Notes on a minibinder for an Aspergillaceae esterase

The surface covered here is a run of neighbouring strands on an esterase from Aspergillaceae, with loops and helix residues at its margins. It mixes exposed backbone, greasy side chains and a few charged groups. The binder is an 85-residue minibinder that lays its fourth strand and second helix against this surface. All structures and binding effects described below were computed; none was measured.

Target sequence: MQLPLRQSRTKGHAGILHPYSEGLVAFEYTDGLVRKPNTLLFIGGLGDGLGTVEYLTDLITAVEYTSWSVFSLILSSSYSGWGVGHLGKDIDEIARCVKYVRDYKQELFGAGRIVIMGHSTGSQDVMHYLSCANPRPRHPVLDKNAAVEPSKRLPVDGAIMQAPVSDREAINWVIQDGTDRDAPEGMREIYQRTIAKARSTPYEDDDALDTLIPLSVTARIGYPSSTPVSSRRFLSLASPDSPEKPEEDDMFSSDLSDDQMQKTFGQLRSRGLLGSKLLVLYSGRDQSVPPWVDKELLLKRWSMAAGPDYWDTNSTIIPNASHALSDDDQAEPRRMLVARVMSYLEDVEKHIAS
Starting binder sequence: MSREERLRKAVEEFLRRRFGEDVDVESILDIDFAEDGRVIFDFHNGSVDLAFLLLAYTHPELRNAEIRIKDEDGNTQVYLIKVAD

Structure prediction before any mutation:
């Protein structure tokens, strides 16, 4: 990610740290003195954690005189944990946080609304939360050491996805163009060998564990050189049998069929986990989105799959927005993002009142 | 043992459980104390592990802490944390 030239940000953030599950916390941006029954739960993308997504500061400012408080939700897959996590574990943890926040706000204020918002791969978490079976099925390999069976997830009052991009298409773009180190043919060879190795890990042994891909390999295909990535997480992000057999992380690729979009966007009604409409905010100059992606067509296809009862018509492509709206020229894209989010939160609040 | 010494040992012990016995705590953060008794965690070169945020929750004397984090531009963000009751 390329950051703009900025002045110092030594401003303080007062807040409350919430232990929503054993070993897991969320940070609520609040001075603790103002009535804030409604909650925006923010879920970052790969490598994100507290304070890593710059536009969240704009949202914290925008909700200051409203009934909404912003929480940064920290998952076991946050920071460098993303490479060994999976969406099933993420939505289990999000569900624990949703239940915690509902109980906490109910005790303080009697009622409140909860909106979940995802940035980047946090958008896959949002969609998986809303569309996966409830409770989710236990995965025989990925959940082998999990102490607790998945439990039912509570409905949320709203959901926002910002920059829901395809990791598979981004990887394919890197392979197509090559890098300074590896020409396209060399990249394809590395990629194919990595897929073959990741697939060859046997599952037949009851004690079998997921394996790690060598850091020297993941760095060559564009992942951070210090972040471990497991074979199963790599296969889920790369999804080599897409578009015919997409892995669970491959929800947002532009070449998926309408039938495959029905398995995600098309499930919002039947799962009953979303109490309003889905808002999608797609970045118009997203540096992670290949040039072959028709963004207008993609959003249209998603809206048709979700249906008019579950798609917010304020969903849009934000002109000139970079992936996290952190490039030098992002003041106007950020103002538009904030305006769309604030309008959405007001609509969710009015729905409660009615 | 003074309060400061106890708290430095608690943080060191937590970090050793998280990162291994041979971790150099001073390479990760400075620990300081404000005049009002708050603990200040000042992280070098900047990222904060989820496990360290949990230390502030699990230790009674750290429940009202200040955490200083450098972002990727080198700017310091300060978090004044109260732990939920």
């Amino acid at each position: 990610m390329q950051l703009p030239l900025r002045q110092s940000r030594t401003k303080g953030h007062a807040g409350i740290l919430h232990p929503y599950s054993e070993g897991l916390v969320a940070f609520e941006y609040t001075d603790g003195l103002v009535r804030k029954p409604n909650t925006l739960l923010f879920i970052g993308g790969l490598g994100d954690g507290l304070g890593t997504v710059e536009y969240l500061t704009d949202l914290i400012t925008a909700v200051e005189y409203t009934s909404w408080s912003v929480f940064s939700l920290i998952l076991s897959s946050s920071y460098s944990g993303w490479g060994v996590g999976h969406l099933g574990k993420d939505i289990d943890e999000i569900a624990r946080c949703v239940k915690y926040v509902r109980d906490y706000k109910q005790e303080l204020f009697g009622a409140g609304r909860i909106v979940i918002m995802g940035h980047s791969t946090g958008s896959q978490d949002v969609m998986h939360y809303l569309s996966c079976a409830n409770p989710r099925p236990r995965h025989p390999v990925l959940d082998k050491n999990a102490a607790v069976e998945p439990s039912k997830r509570l409905p949320v009052d709203g959901a926002i996805m910002q920059a829901p991009v395809s990791d598979r298409e981004a990887i394919n773009w890197v392979i197509q163009d090559g890098t300074d180190r590896d020409a396209p043919e060399g990249m394809r060879e590395i990629y194919q060998r990595t897929i073959a190795k990741a697939r060859s890990t046997p599952y037949e042994d009851d004690d079998a564990l997921d394996t790690l891909i060598p850091l020297s390999v993941t760095a060559r295909i564009g992942y951070p050189s210090s972040t471990p990535v497991s074979s199963r997480r790599f296969l889920s992000l790369a999804s080599p049998d897409s578009p015919e057999k997409p892995e669970e992380d491959d929800m947002f690729s532009s070449d998926l069929s309408d039938d495959q979009m029905q398995k995600t966007f098309g499930q919002l009604r039947s799962r009953g986990l979303l109490g309003s409409k889905l808002l999608v905010l797609y970045s118009g100059r997203d540096q992670s989105v290949p040039p072959w992606v028709d963004k207008e067509l993609l959003l249209k296809r998603w809206s048709m799959a979700a249906g008019p009862d579950y798609w917010d018509t304020n969903s849009t492509i934000i002109p000139n927005a970079s992936h996290a709206l952190s490039d030098d020229d992002q003041a106007e894209p950020r103002r538009m993002l904030v305006a769309r989010v604030m309008s959405y939160l007001e609509d969710v609040e009015k729905h409660i009142a009615s | 043992m003074s309060r400061e010494e106890r708290l430095r040992k608690a943080v060191e012990e937590f970090l050793r459980r998280r990162f291994g016995e041979d971790v150099d705590v001073e390479s990760i953060l400075d620990i300081d104390f404000a005049e009002d008794g708050r603990v200040i965690f000042d992280f070098h070169n900047g990222s904060v592990d989820l496990a360290f945020l949990l230390l502030a929750y699990t230790h009674p004397e750290l429940r009202n802490a200040e955490i200083r984090i450098k972002d990727e531009d080198g700017n310091t963000q300060v978090y004044l944390i109260k732990v939920a009751d």

In the starting model, the binder's strand 4 paired with the target's edge through backbone hydrogen bonds: Val78 and Leu80 to the target's His13, Leu80 and Lys82 to its Gly15, and Lys82 and Ala84 to its Leu17. Tyr79 of the binder sat among the target's His13, Phe27, Tyr29 and Leu50. From helix 2, the binder's Leu50, Leu53, Leu54 and Tyr57 reached the target's Ile74, Val25, Gly23, Leu24 and Pro19. The binder's Asp71 formed a salt bridge with the target's Arg9.

Introducing Asn75Val and Leu80Glu, both on strand 4, into the binder left its predicted affinity for the target about unchanged. Asn75 had rested on the target's Arg9; Val75 touched Arg9, Thr10 and Lys11. At position 80 the backbone hydrogen bonds to the target's His13 and Gly15 survived the switch from a greasy side chain to an acidic one. Probably the backbone mattered more there than the leucine side chain, which had no listed contact of its own. The starting design remained the best design so far.

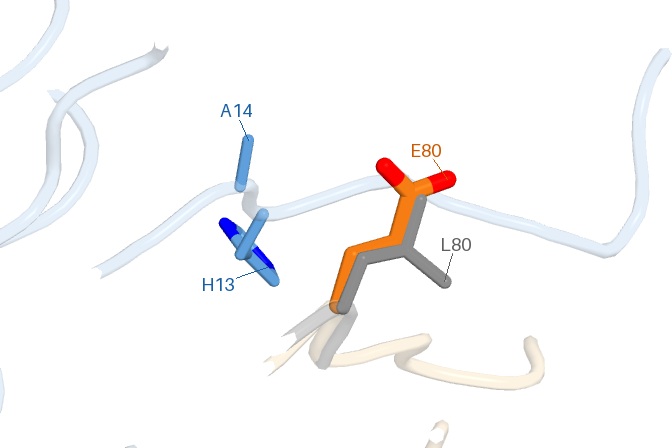
Leu80Glu in close-up, with the old side chain gray, the new one orange, and the target's His13 and Ala14 blue. These views use one predicted model apiece and draw its polar contacts as dashes; some don't hold up in repeat predictions, and the text doesn't count them.

The Asp73Glu, Tyr79Ala variant was predicted to be a far weaker binder than the best design so far. Asp73, in a loop, had no steady contact with the target. Tyr79, on strand 4, had filled the space between the target's His13, Phe27, Tyr29 and Leu50. The model gave no reliable placement for the variant, so its new contacts cannot be read. Alanine is too small to replace an aromatic ring, which may explain much of the loss, though the two edits were not separated. The starting design was kept.

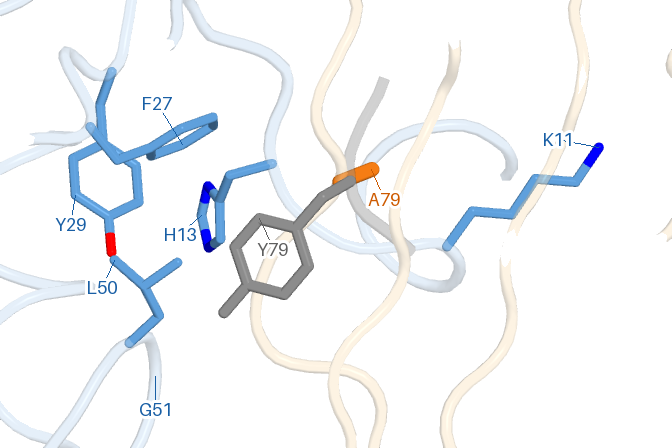
Tyr79Ala in close-up, with the target's Lys11, His13, Phe27, Tyr29, Leu50 and Gly51.

For the variant with Leu50Phe, Glu72Thr, Thr76Asp and Lys82Met, we'd expect binding to be weaker than that of the best design so far. Leu50, on helix 2, had lain against the target's Ile74. Glu72, in a loop, had no steady partner, and Thr76, on strand 4, only grazed the target's Arg9 and Thr10. Lys82, also on strand 4, used its backbone to bond with the target's Gly15 and Leu17. Again no trustworthy pose emerged, so the contacts do not show which edit did the harm. The starting design still stood.

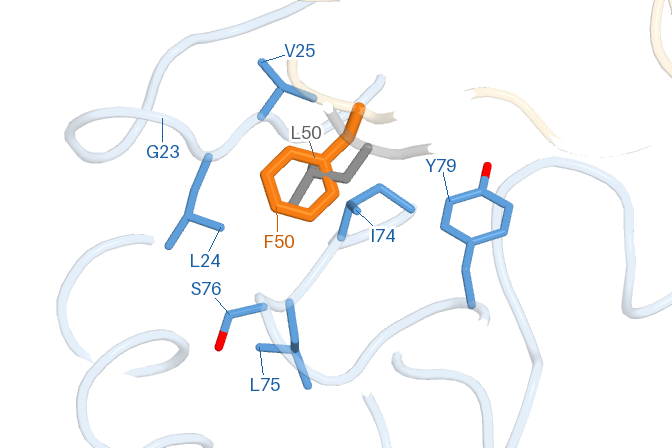
Leu50Phe in close-up, with the target's Gly23, Leu24, Val25, Ile74, Leu75, Ser76 and Tyr79.

The sequence containing Tyr79Phe and Leu80Phe, neighbours on strand 4, was predicted to bind the target more tightly, a plain gain. Phe79 kept all four of the tyrosine's neighbours, the target's His13, Phe27, Tyr29 and Leu50. Phe80 kept the backbone bonds to the target's His13 and Gly15 and added contact with its Gly12. The pose shifted too, and the binder's Gln77 side chain now hydrogen-bonded to the backbone of the target's Gly51. It seems the tyrosine's hydroxyl was not needed in that greasy pocket, but the edits share the credit. This variant became the best design so far.

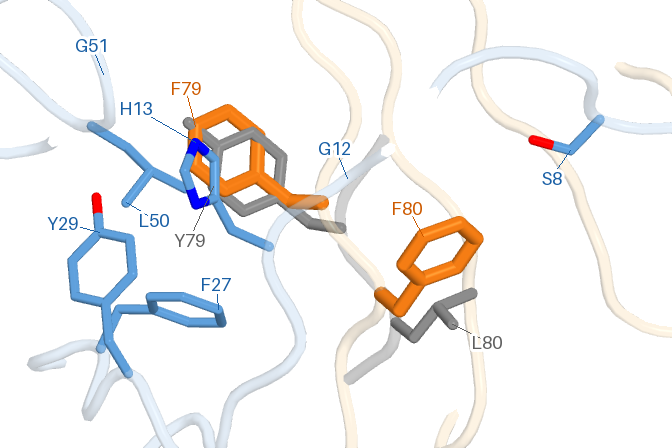
Tyr79Phe and Leu80Phe in close-up, with the target's Ser8, Gly12, His13, Phe27, Tyr29, Leu50 and Gly51.

If Asp42Gln and Leu54Val went ahead, the best design so far would, by prediction, be roughly matched as a binder of the target. Asp42, on strand 2, had no steady contact with the target, and neither did Gln42. On helix 2, Leu54 had covered the target's Gly23 and Leu24; the shorter Val54 kept only Gly23. The lost contact with Leu24 was probably worth little. The Phe79, Phe80 design was retained.

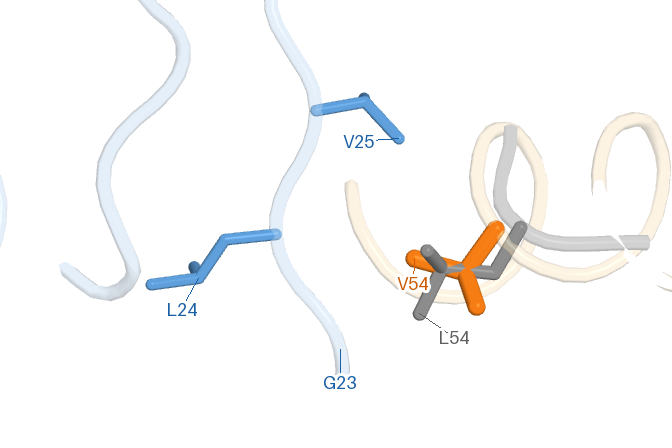
Leu54Val in close-up, with the target's Gly23, Leu24 and Val25.

Annotation for Ile40Tyr, Val78Ser, Phe79Ile and Phe80His: strongly affinity-reducing, by prediction. Ile40, on strand 2, had no steady contact with the target. The other three sit together on strand 4, where Val78 and Phe80 held backbone bonds to the target and Phe79 filled its pocket. No dependable pose was returned. Isoleucine is greasy but not aromatic, so losing the ring at 79 may have hurt, yet four edits at once leave the blame shared. The Phe79, Phe80 design stayed in place.

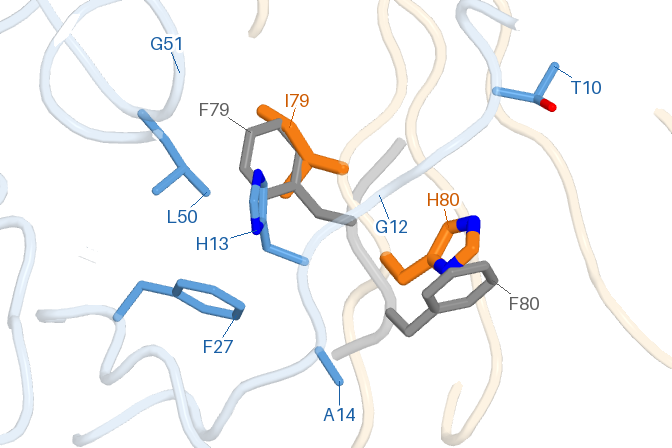
Phe80His and Phe79Ile in close-up, with the target's Thr10, Gly12, His13, Ala14, Phe27, Leu50 and Gly51.

Introducing Val48Tyr and Ile69Phe into the binder left its predicted affinity for the target about the same. Val48, in the loop before helix 2, leaned on the target's Tyr79, and so did Tyr48. Position 69, on strand 3, made only slight contact with the target's Leu50 before and after. The pose moved, and the binder's Gln77 let go of the target's Gly51. The larger rings brought no new listed partners, which may be why nothing was gained. The best design so far did not change.

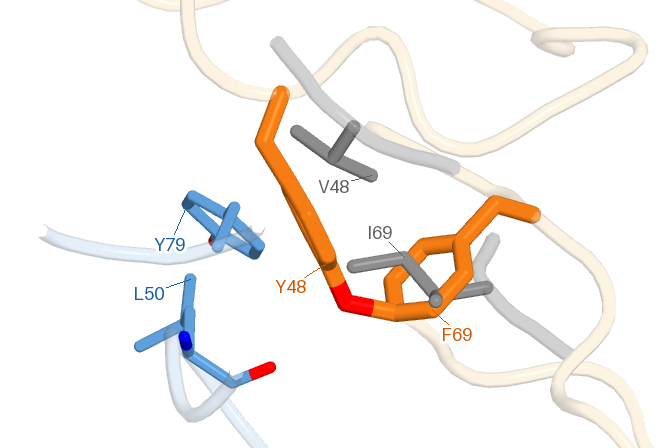
Val48Tyr and Ile69Phe in close-up, with the target's Leu50 and Tyr79.

The Phe33Tyr, Phe79Met variant was predicted to be a much weaker binder than the best design so far. Phe33, on strand 1, barely met the target's Arg6. Phe79 was the ring held by the target's His13, Phe27, Tyr29 and Leu50. With no confident placement, the new contacts are unknown. Methionine is greasy and fairly long but lacks a flat ring, so this result again hints that the pocket wants an aromatic side chain. The edits were passed over.

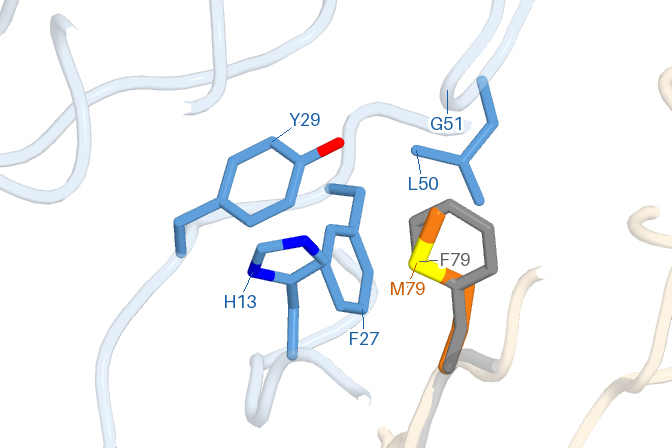
Phe79Met in close-up, with the target's His13, Phe27, Tyr29, Leu50 and Gly51.

For the Glu4Ser, Leu50Val variant, we'd expect binding to be about on par with that of the best design so far. Position 4, on helix 1, had no steady contact with the target in either form. On helix 2, Leu50 had touched the target's Ile74, and the shorter Val50 lost that contact. The contact with Ile74 was apparently a minor one. The Phe79, Phe80 design carried on.

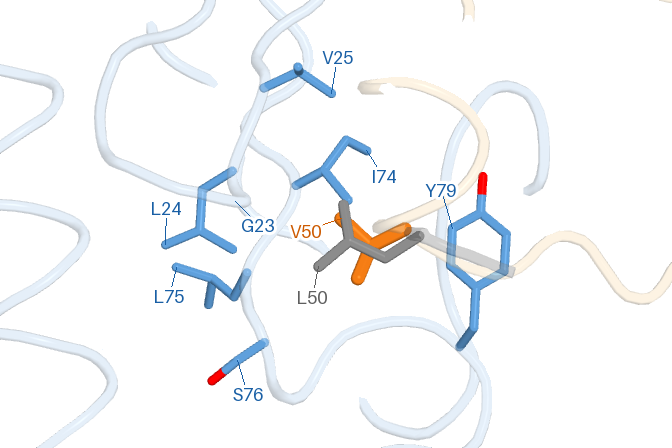
Leu50Val in close-up, with the target's Gly23, Leu24, Val25, Ile74, Leu75, Ser76 and Tyr79.

The sequence containing Ala56Val and Tyr57His, side by side on helix 2, was predicted to bind the target far more tightly. Val56, like Ala56, only brushed the target's Leu17. Tyr57 had rested on the target's Pro19; His57 kept that contact and added Val25. The smaller histidine ring may fit this spot better, but the pair was not split, so the valine could also have helped. Both edits were carried forward in the new best design so far.

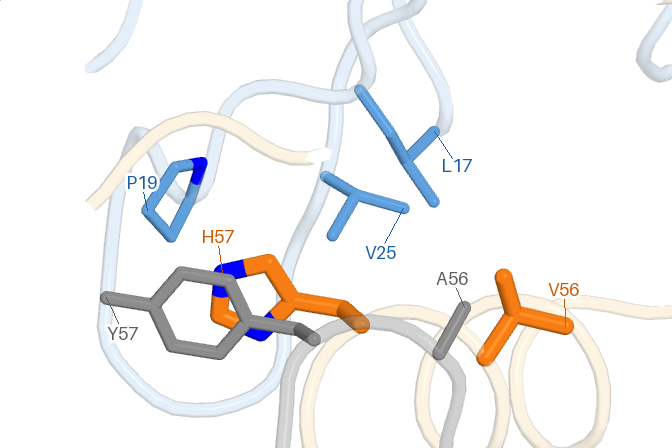
Tyr57His and Ala56Val in close-up, with the target's Leu17, Pro19 and Val25.

If Thr76Gln and Phe80Tyr went ahead, the best design so far would, by prediction, be about matched as a binder of the target. On strand 4, Thr76 had lightly touched the target's Thr10, and Gln76 had no steady contact. Tyr80 kept everything Phe80 had: the target's Gly12 and Ala14 beside the ring, and the backbone bonds to its His13 and Gly15. An added hydroxyl at 80 seems to be tolerated without being useful. The design with Val56 and His57 was kept.

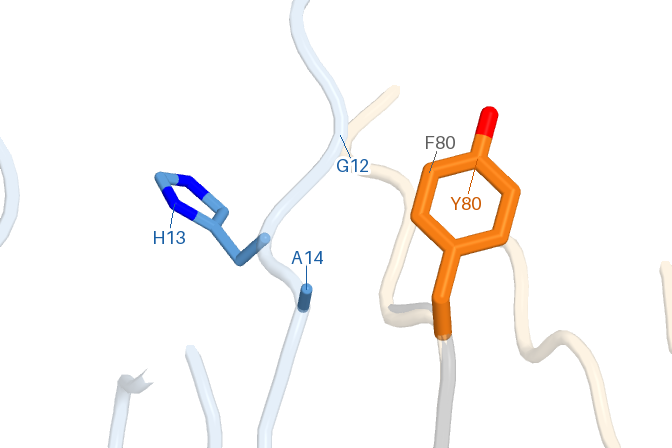
Phe80Tyr in close-up, with the target's Gly12, His13 and Ala14.

Annotation for Leu50Met, Leu53Tyr, Glu72Asn and Phe80Ala: strongly affinity-reducing, by prediction. On helix 2, Met50 lost the target's Leu24 and Ile74, and Tyr53 traded the target's Val25 for Gly23. In the loop, Asn72 gained a side-chain hydrogen bond to the backbone of the target's Thr52. On strand 4, Ala80 kept its backbone bonds and Ala14 but lost Gly12. Elsewhere, the binder's His57 lost the target's Val25, and Gln77 lost its bond to Gly51. The shrunken greasy contact probably outweighed the new hydrogen bond, though no single edit can be blamed. The best design so far was unchanged.

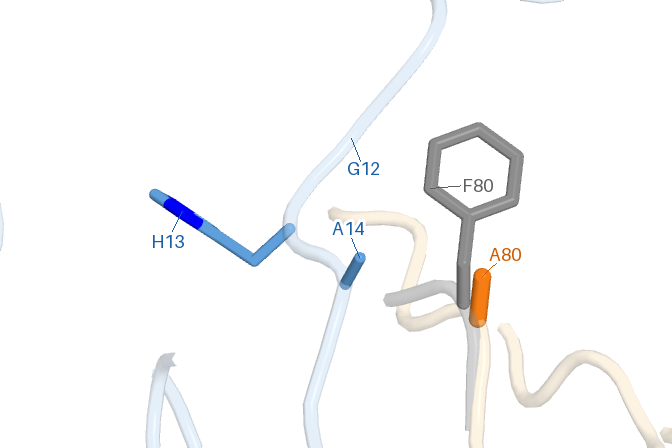
Phe80Ala in close-up, with the target's Gly12, His13 and Ala14.

Introducing His57Tyr, Asn75Val, Gln77Arg and Ala84Glu into the binder sharply decreased its predicted affinity for the target. On helix 2, Tyr57 gave up the target's Pro19 and Val25 and only skimmed its Leu17. On strand 4, Val75 lost slight contacts with the target's Gln7 and Ser8, and Arg77 lost Gly51. In the loop at the end of the chain, Glu84 lost the backbone bond to the target's Leu17 and the contact with His18. The pose had shifted, and the larger side chains at 77 and 84 may have been hard to fit, but the edits cannot be told apart. None was adopted.

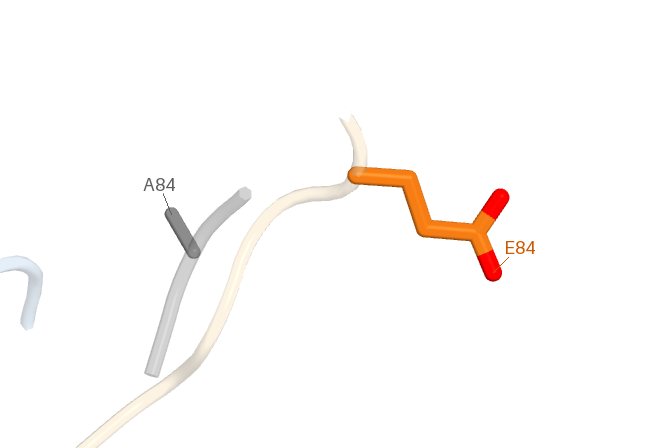
Ala84Glu in close-up, with the old binder laid onto the new pose and no target residue close enough to be drawn.

The Leu7Val, Leu54Asn, Ile69Glu, Glu72Lys variant was predicted to be a stronger binder than the best design so far, by a plain margin. Position 7, on helix 1, had no steady contact with the target, and position 69, on strand 3, still barely reached its Leu50. On helix 2, Asn54 gave up the target's Leu24 but gained a side-chain hydrogen bond to the backbone of Gly23. In the loop, Lys72 formed a salt bridge with the target's Glu54, where Glu72 had had no steady contact. Opposite charges suit each other, so the lysine may have helped, but its share of the gain is unknown. All four edits were carried forward.

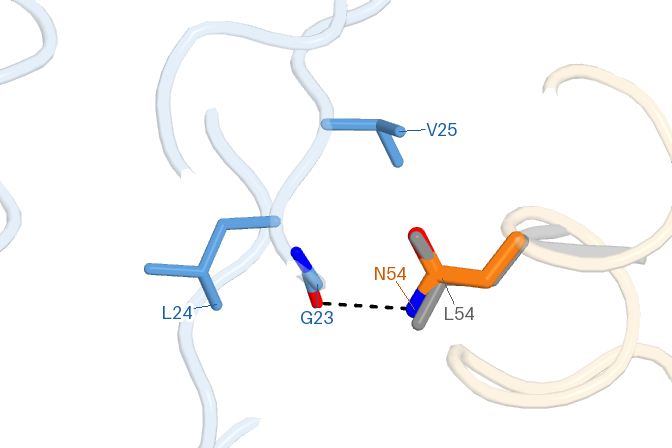
Leu54Asn in close-up, with the target's Gly23, Leu24 and Val25.

For the Asp71Gln, Lys72Arg variant, we'd expect binding to be about on par with that of the best design so far. Asp71, on strand 3, lay close to the target's Glu54, a like charge, and Gln71 removed that clash. Arg72, in the loop, lost the salt bridge with the same Glu54 despite keeping the positive charge. The two changes may have cancelled out, or neither may have mattered much. The design with Asn54 and Lys72 was kept.

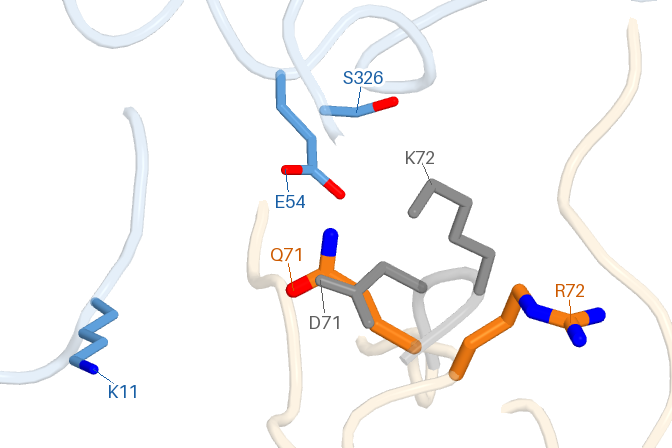
Lys72Arg and Asp71Gln in close-up, with the target's Lys11, Glu54 and Ser326.

That design was the overall best, and was predicted to bind far more strongly than the start. It carries Leu7Val, Leu54Asn, Ala56Val, Tyr57His, Ile69Glu, Glu72Lys, Tyr79Phe and Leu80Phe.

Final binder sequence: MSREERVRKAVEEFLRRRFGEDVDVESILDIDFAEDGRVIFDFHNGSVDLAFLNLVHTHPELRNAEIREKDKDGNTQVFFIKVAD

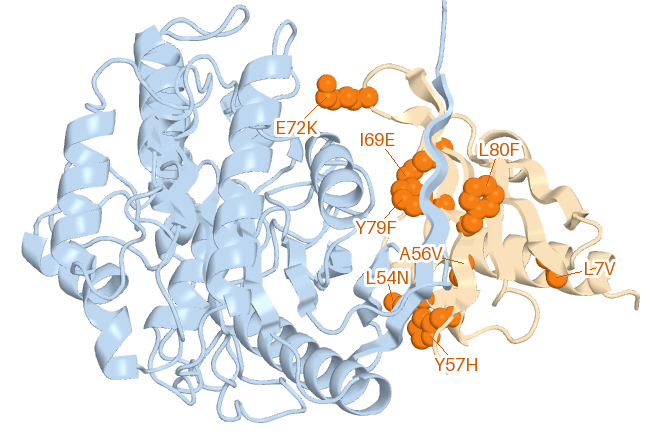
The whole final complex, with the target pale blue, the binder pale orange, and the side chains that differ from the start shown as orange spheres.

The predictions favor a binder that pairs strand 4 with the target's edge and puts an aromatic side chain at position 79, between the target's His13, Phe27 and Leu50. Tyrosine and phenylalanine both served there, while every variant with alanine, isoleucine or methionine fell far behind, always alongside other edits. Position 80 is more forgiving, since its backbone does the pairing: glutamate matched leucine, and tyrosine matched phenylalanine. Histidine and alanine there appeared only in losing groups. On helix 2, histidine at 57 looks better than tyrosine against the target's Pro19 and Val25, although other edits came along each time. Position 54 can be leucine, valine or asparagine, and asparagine offers a hydrogen bond to Gly23. Position 50 tolerated valine; phenylalanine and methionine there came only in losing groups. Near the target's Glu54, a positive charge at 72 is reasonable, but its salt bridge does not look essential. It seems prudent to keep glutamine at 77 and a small alanine at 84, and to avoid arginine and glutamate there, though those two were tried only once, together.